Target, ribosome-binding factor A from Pseudomonadota (possibly one domain of it): MTRSRKSSSQGPTQRQLRVGEEIRHILATILSRGDYSHPLLEEASVIVTEVRISPDLKHAKVFITSLGGKKMEAVVKILNEASSQLRNSLGRALTIKYTPQLQFKADTTFEEAAKIATLLHSDHVAQDLKKK
Starting binder, a nanobody of 121 residues: QVQLVESGGGLVQAGGSLRLSCAASGFTFEVWRMEWYRQAPGKEREGVALIRPAGHGTRYADSVKGRFTISRDNAKNTVYLQMNSLKPEDTAVYYCNVDVLDDDGEEYNYWGQGTQVTVSA

Predicted complex (target, then binder):
């Protein structure tokens, strides 16, 4: 009896890409189900826009936006405070052995409205941070 | 080390087209989101377009939707911005940008030196 082993010969680059996209999909699902009850998260309609994962798959930087770009700083803070709980939920859905540590960041590429709102809530920063 | 080099800028009349290129080196190009930004004189730098790795999508600023197209060629480590129906308001220095993550979870942000696009009325 000879059983063929399933191929797992994808290169490290392709595995990094696949795992990053898998994490993005899983986190989008977790956040959309409302399993993590917090009034601001429900109001903000959080969207996962990108997951950047380290080459060794141990660190994931999760980029998010909210509908209308409102309250991004507060949303990011809440998600980072919950990162251990979100990591546990992610680990139950992932197929890889090690679940990466999560850090959430605002996706600021198209953030003019969000930047303006952030500056109005922050008295110590009046300059455009992109310039610096 | 990491290097981003933009090219393809120039002077063009309104309604014309230009294609920008950004040649990348010194990092694993195909796994990172690539972005184009622009900065007009006296204005803040703003995002123009982005392209996710592995064909996972693109996004555009509202001001350029339907006129600009971002693309990438992983074999050449190059990202492109096709700019059609150009307007004087598109006049700016255009920059390529990448933000990479190392094994320690540290972010490194890199910018090119930019290429000037000037659209005359």
């Amino acid at each position: 009896m000879t059983r063929s082993r399933k191929s797992s010969s994808q290169g490290p680059t392709q595995r990094q890409l696949r795992v990053g996209e898998e994490i993005r999909h899983i986190l989008a699902t977790i956040l959309s189900r409302g399993d993590y009850s917090h009034p601001l998260l429900e109001e903000a309609s959080v969207i996962v826009t990108e997951v950047r994962i380290s080459p060794d798959l141990k660190h994931a930087k999760v980029f998010i936006t909210s509908l209308g770009g409102k309250k991004m700083e507060a949303v990011v803070k809440i998600l980072n405070e919950a990162s251990s709980q979100l990591r546990n939920s992610l680990g139950r859905a992932l197929t890889i052995k090690y679940t990466p540590q999560l850090q959430f960041k605002a996706d600021t590429t198209f953030e003019e409205a969000a930047k303006i709102a952030t500056l109005l809530h922050s008295d110590h920063v009046a300059q455009d941070l992109k310039k610096k | 080390q990491v290097q981003l080099v933009e090219s393809g800028g120039g002077l063009v009349q309104a309604g014309g087209s230009l294609r920008l290129s950004c040649a990348a080196s010194g990092f694993t190009f195909e796994v990172w989101r690539m972005e184009w930004y622009r900065q007009a004189p006296g204005k803040e730098r703003e995002g123009v377009a982005l392209i996710r790795p592995a064909g996972h999508g693109t996004r555009y600023a509202d001001s350029v939707k339907g006129r600009f197209t971002i693309s990438r060629d992983n074999a050449k480590n190059t990202v492109y911005l096709q700019m059609n129906s150009l307007k004087p308001e598109d006049t700016a220095v255009y920059y390529c940008n990448v933000d990479v993550l190392d094994d320690d979870g540290e972010e490194y942000n890199y910018w090119g030196q930019g290429t000037q696009v000037t659209v005359s009325a």

Ribosome-binding factor A is a small bacterial protein that helps the small ribosomal subunit mature. Residues of both chains were numbered sequentially, so the nanobody numbers do not follow an antibody scheme. Both chains have an R52, so we always say whose is meant. The complexes were modelled, and every verdict on binding was read from those models; nothing here was measured.

The site on the target mixed charge with grease. Helices supplied T13, Q16, L17, E21, R24, F110 and E111; strands supplied E50, R52, I53, H59, K61 and K105; loops supplied S54, P55, D56, D107, T108 and T109. In the starting model, the binder's CDR1 lay against T13, Q16 and L17, with R33 and E35 reaching toward the charged strand residues. CDR2 met L17, E21, E50 and F110, and CDR3 ran along R52, I53, S54, K61 and the loop at P55 and D56.

The first mutant carried E46I, in the framework. The substitution was predicted to be unfavorable for binding, so the parent sequence stayed as it was. E46 had sat near the target's E112, a like charge, while I46 only grazed A114. Removing the repulsion did not pay off overall. The modelled pose shifted, and the binder's E35 lost its salt bridge to the target's R52 and its hydrogen bond to T109, which may account for the loss.

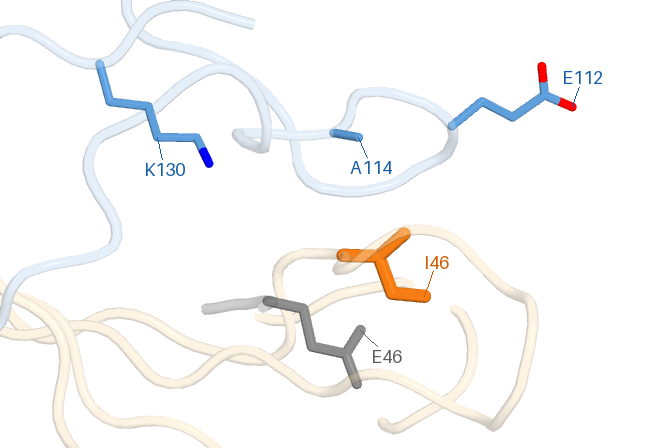
E46I with the target's E112, A114 and K130; the old side chain is gray, the new one orange and the target's residues blue. These views use one predicted model apiece and draw its polar contacts as dashes; the discussion ignores those that don't recur across predictions.

The second mutant combined L50F and P53T, both in CDR2. Given these substitutions, the variant was expected to fall far short of the parent sequence, which was kept. L50 had packed on the target's T109 and F110, and P53 on L17. The mutant had no dependable predicted placement, so there were no new contacts to interpret. Nor can the loss be assigned to either substitution.

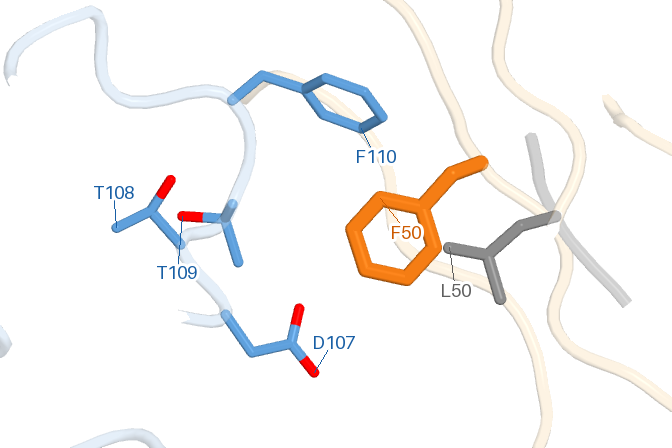
L50F with the target's D107, T108, T109 and F110.

Looked at next were T28P, in CDR1, and D99E, in CDR3. Predicted call: the pair enhanced binding, and this mutant became the parent sequence. Position 28 made only slight contact with T13 before and after. At position 99 the acid kept its salt bridge to the target's R52, now from a side chain one carbon longer. Around them the contacts rearranged: the binder's R52 gained a salt bridge to D107, while R33 gave up its own. The two substitutions came together, so neither can claim the gain.

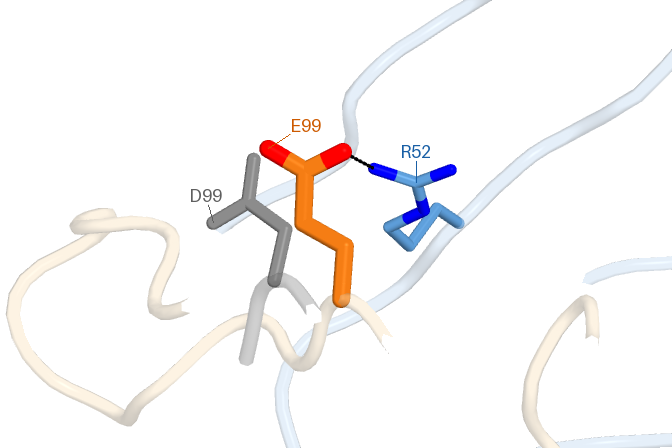
D99E with the target's R52.

R52L, in CDR2, was made on that new parent sequence. Against the target, the mutant was predicted to perform worse, and it was set aside. The binder's R52 had packed on E50 and formed salt bridges with E50 and D107, two acids. L52 still packed on E50 but could bridge neither. Leucine carries no charge, and the lost pairing probably outweighed the extra packing that L50 and P53 picked up nearby.

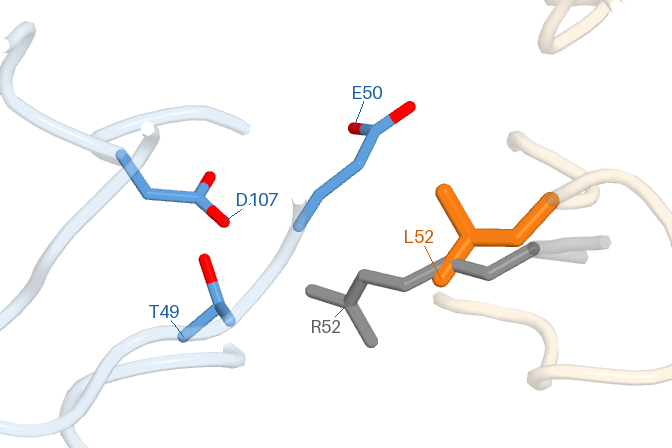
R52L with the target's T49, E50 and D107.

The next mutant joined P28Q in CDR1 to G105D in CDR3. With these substitutions, binding was predicted to weaken greatly, and the parent sequence was retained. P28 had made little contact, whereas G105 had offered a hydrogen bond from its backbone to the target's K61. An acid beside a lysine looks reasonable on paper, but the model gave no trustworthy pose for the mutant. The contacts therefore do not explain the result, and the two changes cannot be separated.

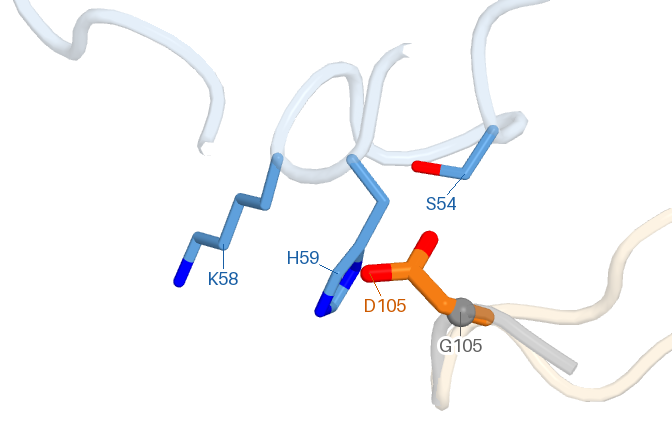
G105D with the target's S54, K58 and H59, the variant laid onto the earlier design's pose.

L50I, in CDR2, and L101D, in CDR3, were tried together. The pair was predicted to be strongly unfavorable for binding, and the parent sequence stood. I50 still packed on F110. L101 had packed across the target's R52, I53, S54, H59 and K61; D101 exchanged that broad contact for salt bridges to R52 and K61. The pose also moved. A small charged side chain probably could not replace the greasy packing, though the pairing leaves the share of each substitution open.

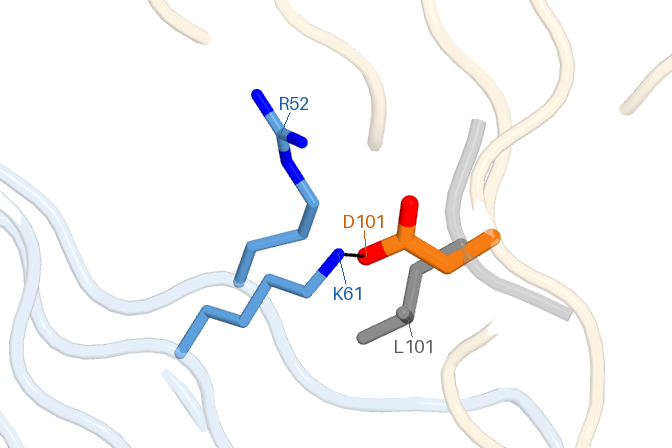
L101D with the target's R52 and K61, the old binder laid onto the new pose.

The following mutant held R52K in CDR2 and G105T in CDR3. Given these substitutions, the variant was expected to fall far short of the parent sequence, which was carried on. The binder's R52 had paired with E50 and D107, and G105 had made its backbone hydrogen bond to K61. Lysine keeps the positive charge, so charge alone would not predict a large loss. With no reliable pose to inspect, the cause stays unknown.

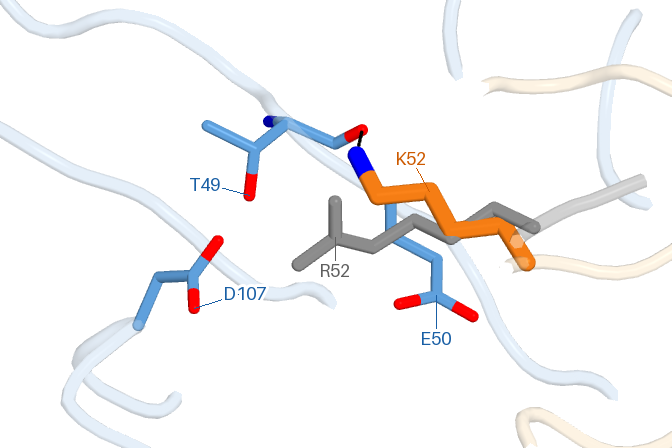
R52K with the target's T49, E50 and D107.

Looked at next was E99Y, in CDR3. Predicted call: it reduced binding by a wide margin, leaving the parent sequence in place. E99 had formed a salt bridge with the target's R52. Y99 packed on that same arginine but, having no negative charge, could not pair with it. The binder's R52 also lost its salt bridge to D107 and came near the target's R24, a like charge. The missing acid is a likely part of the reason.

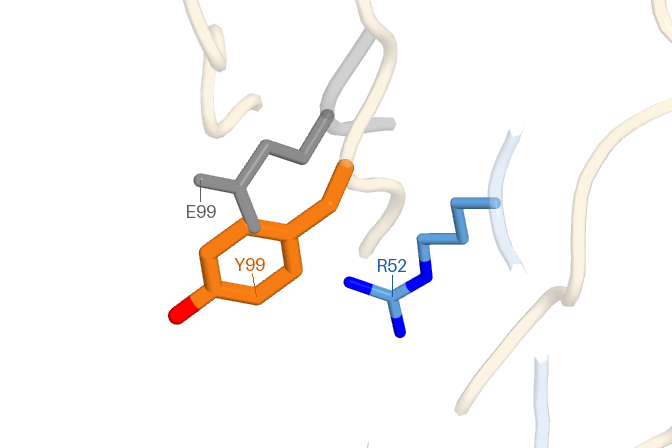
E99Y with the target's R52.

G47A changed a framework residue beside CDR2. Against the target, the mutant was predicted to perform far worse, and the parent sequence was kept. G47 had only brushed F110, while A47 packed on both T109 and F110. More contact at the site of the change did not mean better binding. Elsewhere, R59 lost its salt bridge to D107 and its hydrogen bond to the backbone of T108. Even one added methyl group may have disturbed the neighboring contacts.

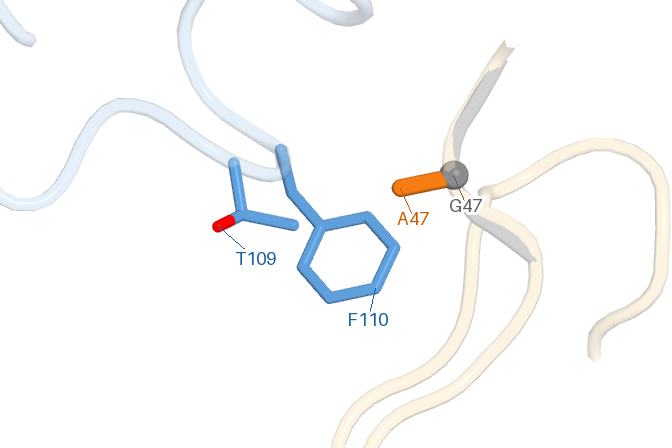
G47A with the target's T109 and F110, the old binder laid onto the new pose.

D103N, in CDR3, was a single substitution. With it, binding was predicted to improve, and the mutant became the parent sequence. D103 had packed on P55 and D56, used its side chain to hydrogen-bond the backbone of D56, and used its own backbone to hydrogen-bond H59. N103 kept all of this. What disappeared was the like charge facing D56. Asparagine is close to aspartate in size but neutral, so relief of that repulsion is the likely reason.

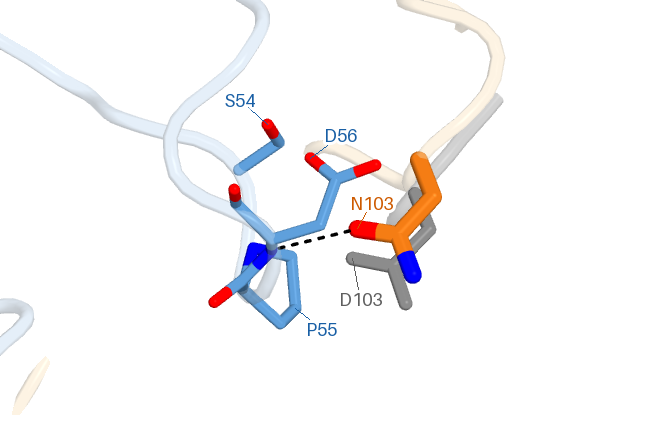
D103N with the target's S54, P55 and D56.

A54G, in CDR2, came next. The substitution was predicted to be unfavorable for binding, and the parent sequence was unchanged. Position 54 touched the target's L17 only lightly, before and after, so its own contacts say little. The differences lay elsewhere: R59 lost its salt bridge to D107 and its hydrogen bond to the backbone of T108, while R33 gained a salt bridge to D107. Glycine's greater flexibility may have contributed, but the contacts do not settle it.

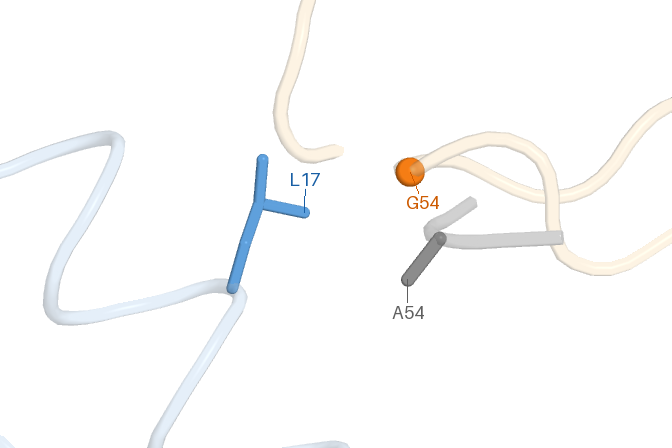
A54G with the target's L17.

The next mutant paired P28D, in CDR1, with N103D, in CDR3. Given these substitutions, the variant was expected to fall far short of the parent sequence, which remained. D28 grazed T13 much as P28 had. D103 kept its hydrogen bonds but lost its packing on P55 and again set a negative charge beside D56. That repulsion plausibly accounts for some of the loss, since D103N alone had helped; how much P28D added is unclear.

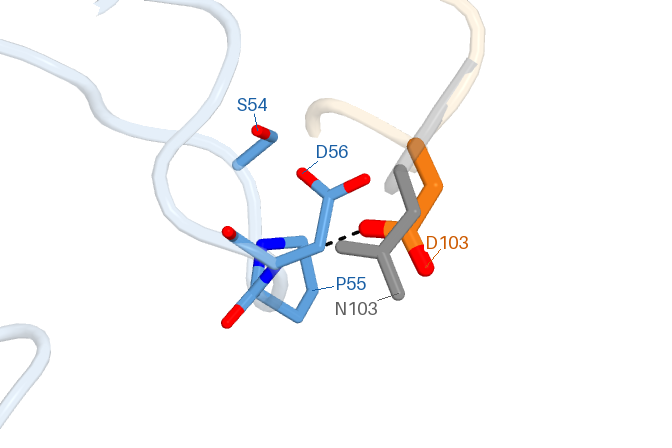
N103D with the target's S54, P55 and D56.

Looked at next were L101W and N103D, both in CDR3. Predicted call: the pair reduced binding greatly, and the parent sequence held. L101 had packed on five target residues, R52, I53, S54, H59 and K61, with N103 just beyond at P55 and D56. Tryptophan is also greasy but much bulkier. No convincing placement emerged for the mutant, so whether its size was the trouble cannot be read from contacts.

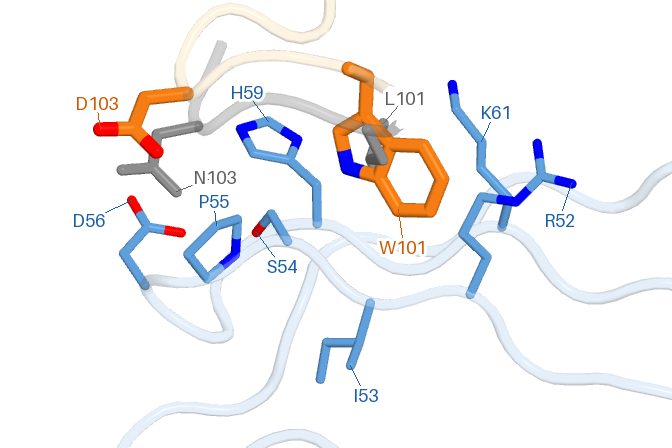
L101W and N103D with the target's R52, I53, S54, P55, D56, H59 and K61, the variant laid onto the earlier design's pose.

R52K and A54R were placed together in CDR2. Against the target, the mutant was predicted to perform far worse, and the parent sequence was kept. K52 hydrogen-bonded the backbone of T49 but no longer bridged E50 or D107. R54 packed on L17, where A54 had barely reached. Losing two salt bridges probably hurt more than the new packing helped, although the joint change leaves the blame shared.

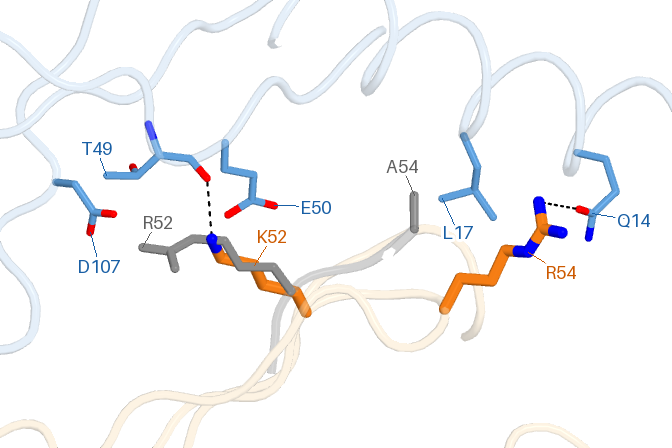
R52K and A54R with the target's Q14, L17, T49, E50 and D107.

G47L returned to the framework glycine. With this substitution, binding was predicted to weaken greatly, and the parent sequence stayed. Like A47 before it, L47 packed on T109 and F110, where G47 had hardly touched. The binder's R52 stopped packing on E50, and R59 lost its hydrogen bond to the backbone of T108. Two side chains of different size gave the same verdict, which suggests that there is little room for one here.

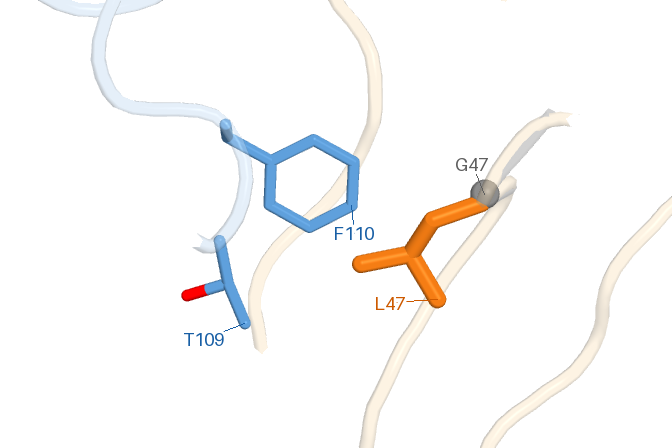
G47L with the target's T109 and F110, the old binder laid onto the new pose.

V31R altered CDR1. The substitution was predicted to be strongly unfavorable for binding, and the parent sequence was left alone. V31 had packed on T13, Q16 and L17. R31 packed on Q16 and hydrogen-bonded it, but let go of T13 and L17. A charged side chain is a poor partner for leucine, so the lost greasy contact likely mattered more than the new polar one.

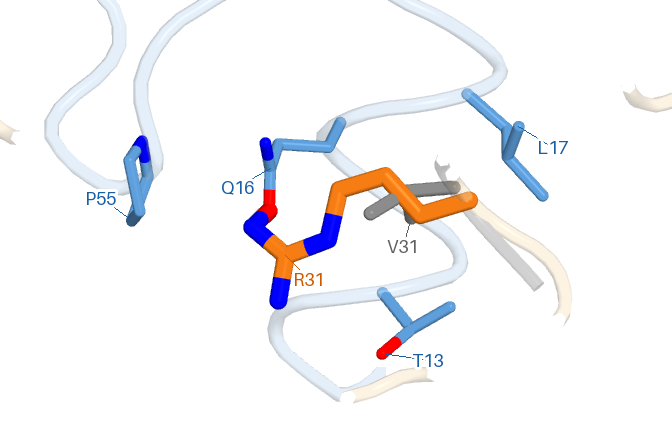
V31R with the target's T13, Q16, L17 and P55.

The best design overall was therefore the D103N mutant, which differed from the starting binder by T28P, D99E and D103N.

Best design: QVQLVESGGGLVQAGGSLRLSCAASGFPFEVWRMEWYRQAPGKEREGVALIRPAGHGTRYADSVKGRFTISRDNAKNTVYLQMNSLKPEDTAVYYCNVEVLDNDGEEYNYWGQGTQVTVSA

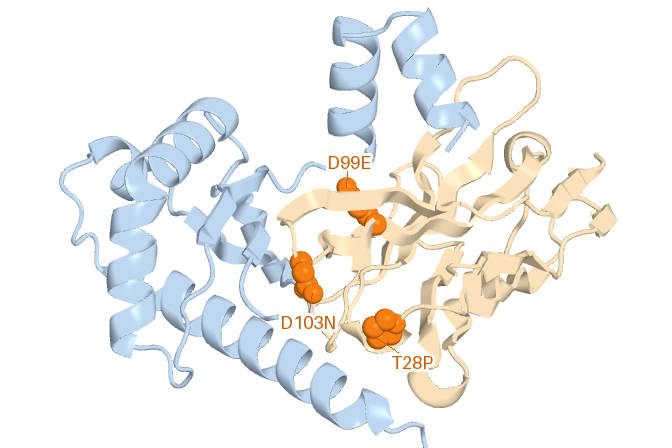
The whole final complex, with the target in pale blue, the binder in pale orange and the side chains that differ from the start as orange spheres.

What does this target want from a binder? The predictions favor matching its charges without crowding it. At position 52 they favor arginine, which reaches E50 and D107: leucine alone lost ground, and lysine failed in both pairs that carried it. At 99 they favor an acid facing the target's R52, with tyrosine a poor substitute; whether glutamate beats aspartate is unresolved, because D99E arrived with T28P. At 103 they favor neutral asparagine, which keeps its hydrogen bonds without setting a negative charge against D56.

Greasy contacts matter as well. Valine at 31 suits T13 and L17, and arginine there should be avoided. Leucine at 101 covers the strand from R52 to K61; aspartate and tryptophan both failed there, but only in company. Leucine at 50 meets F110, and its replacements were likewise tested only in pairs.

Some positions seem to want restraint. Glycine at 47 is best left bare, and alanine at 54 did better than glycine. Glycine at 105 gives a backbone hydrogen bond to K61, though its replacements were never tried alone. Finally, removing a like charge is no guarantee: it helped at 103 but not at 46, where other contacts were lost. New contacts at the changed residue should always be weighed against those lost elsewhere.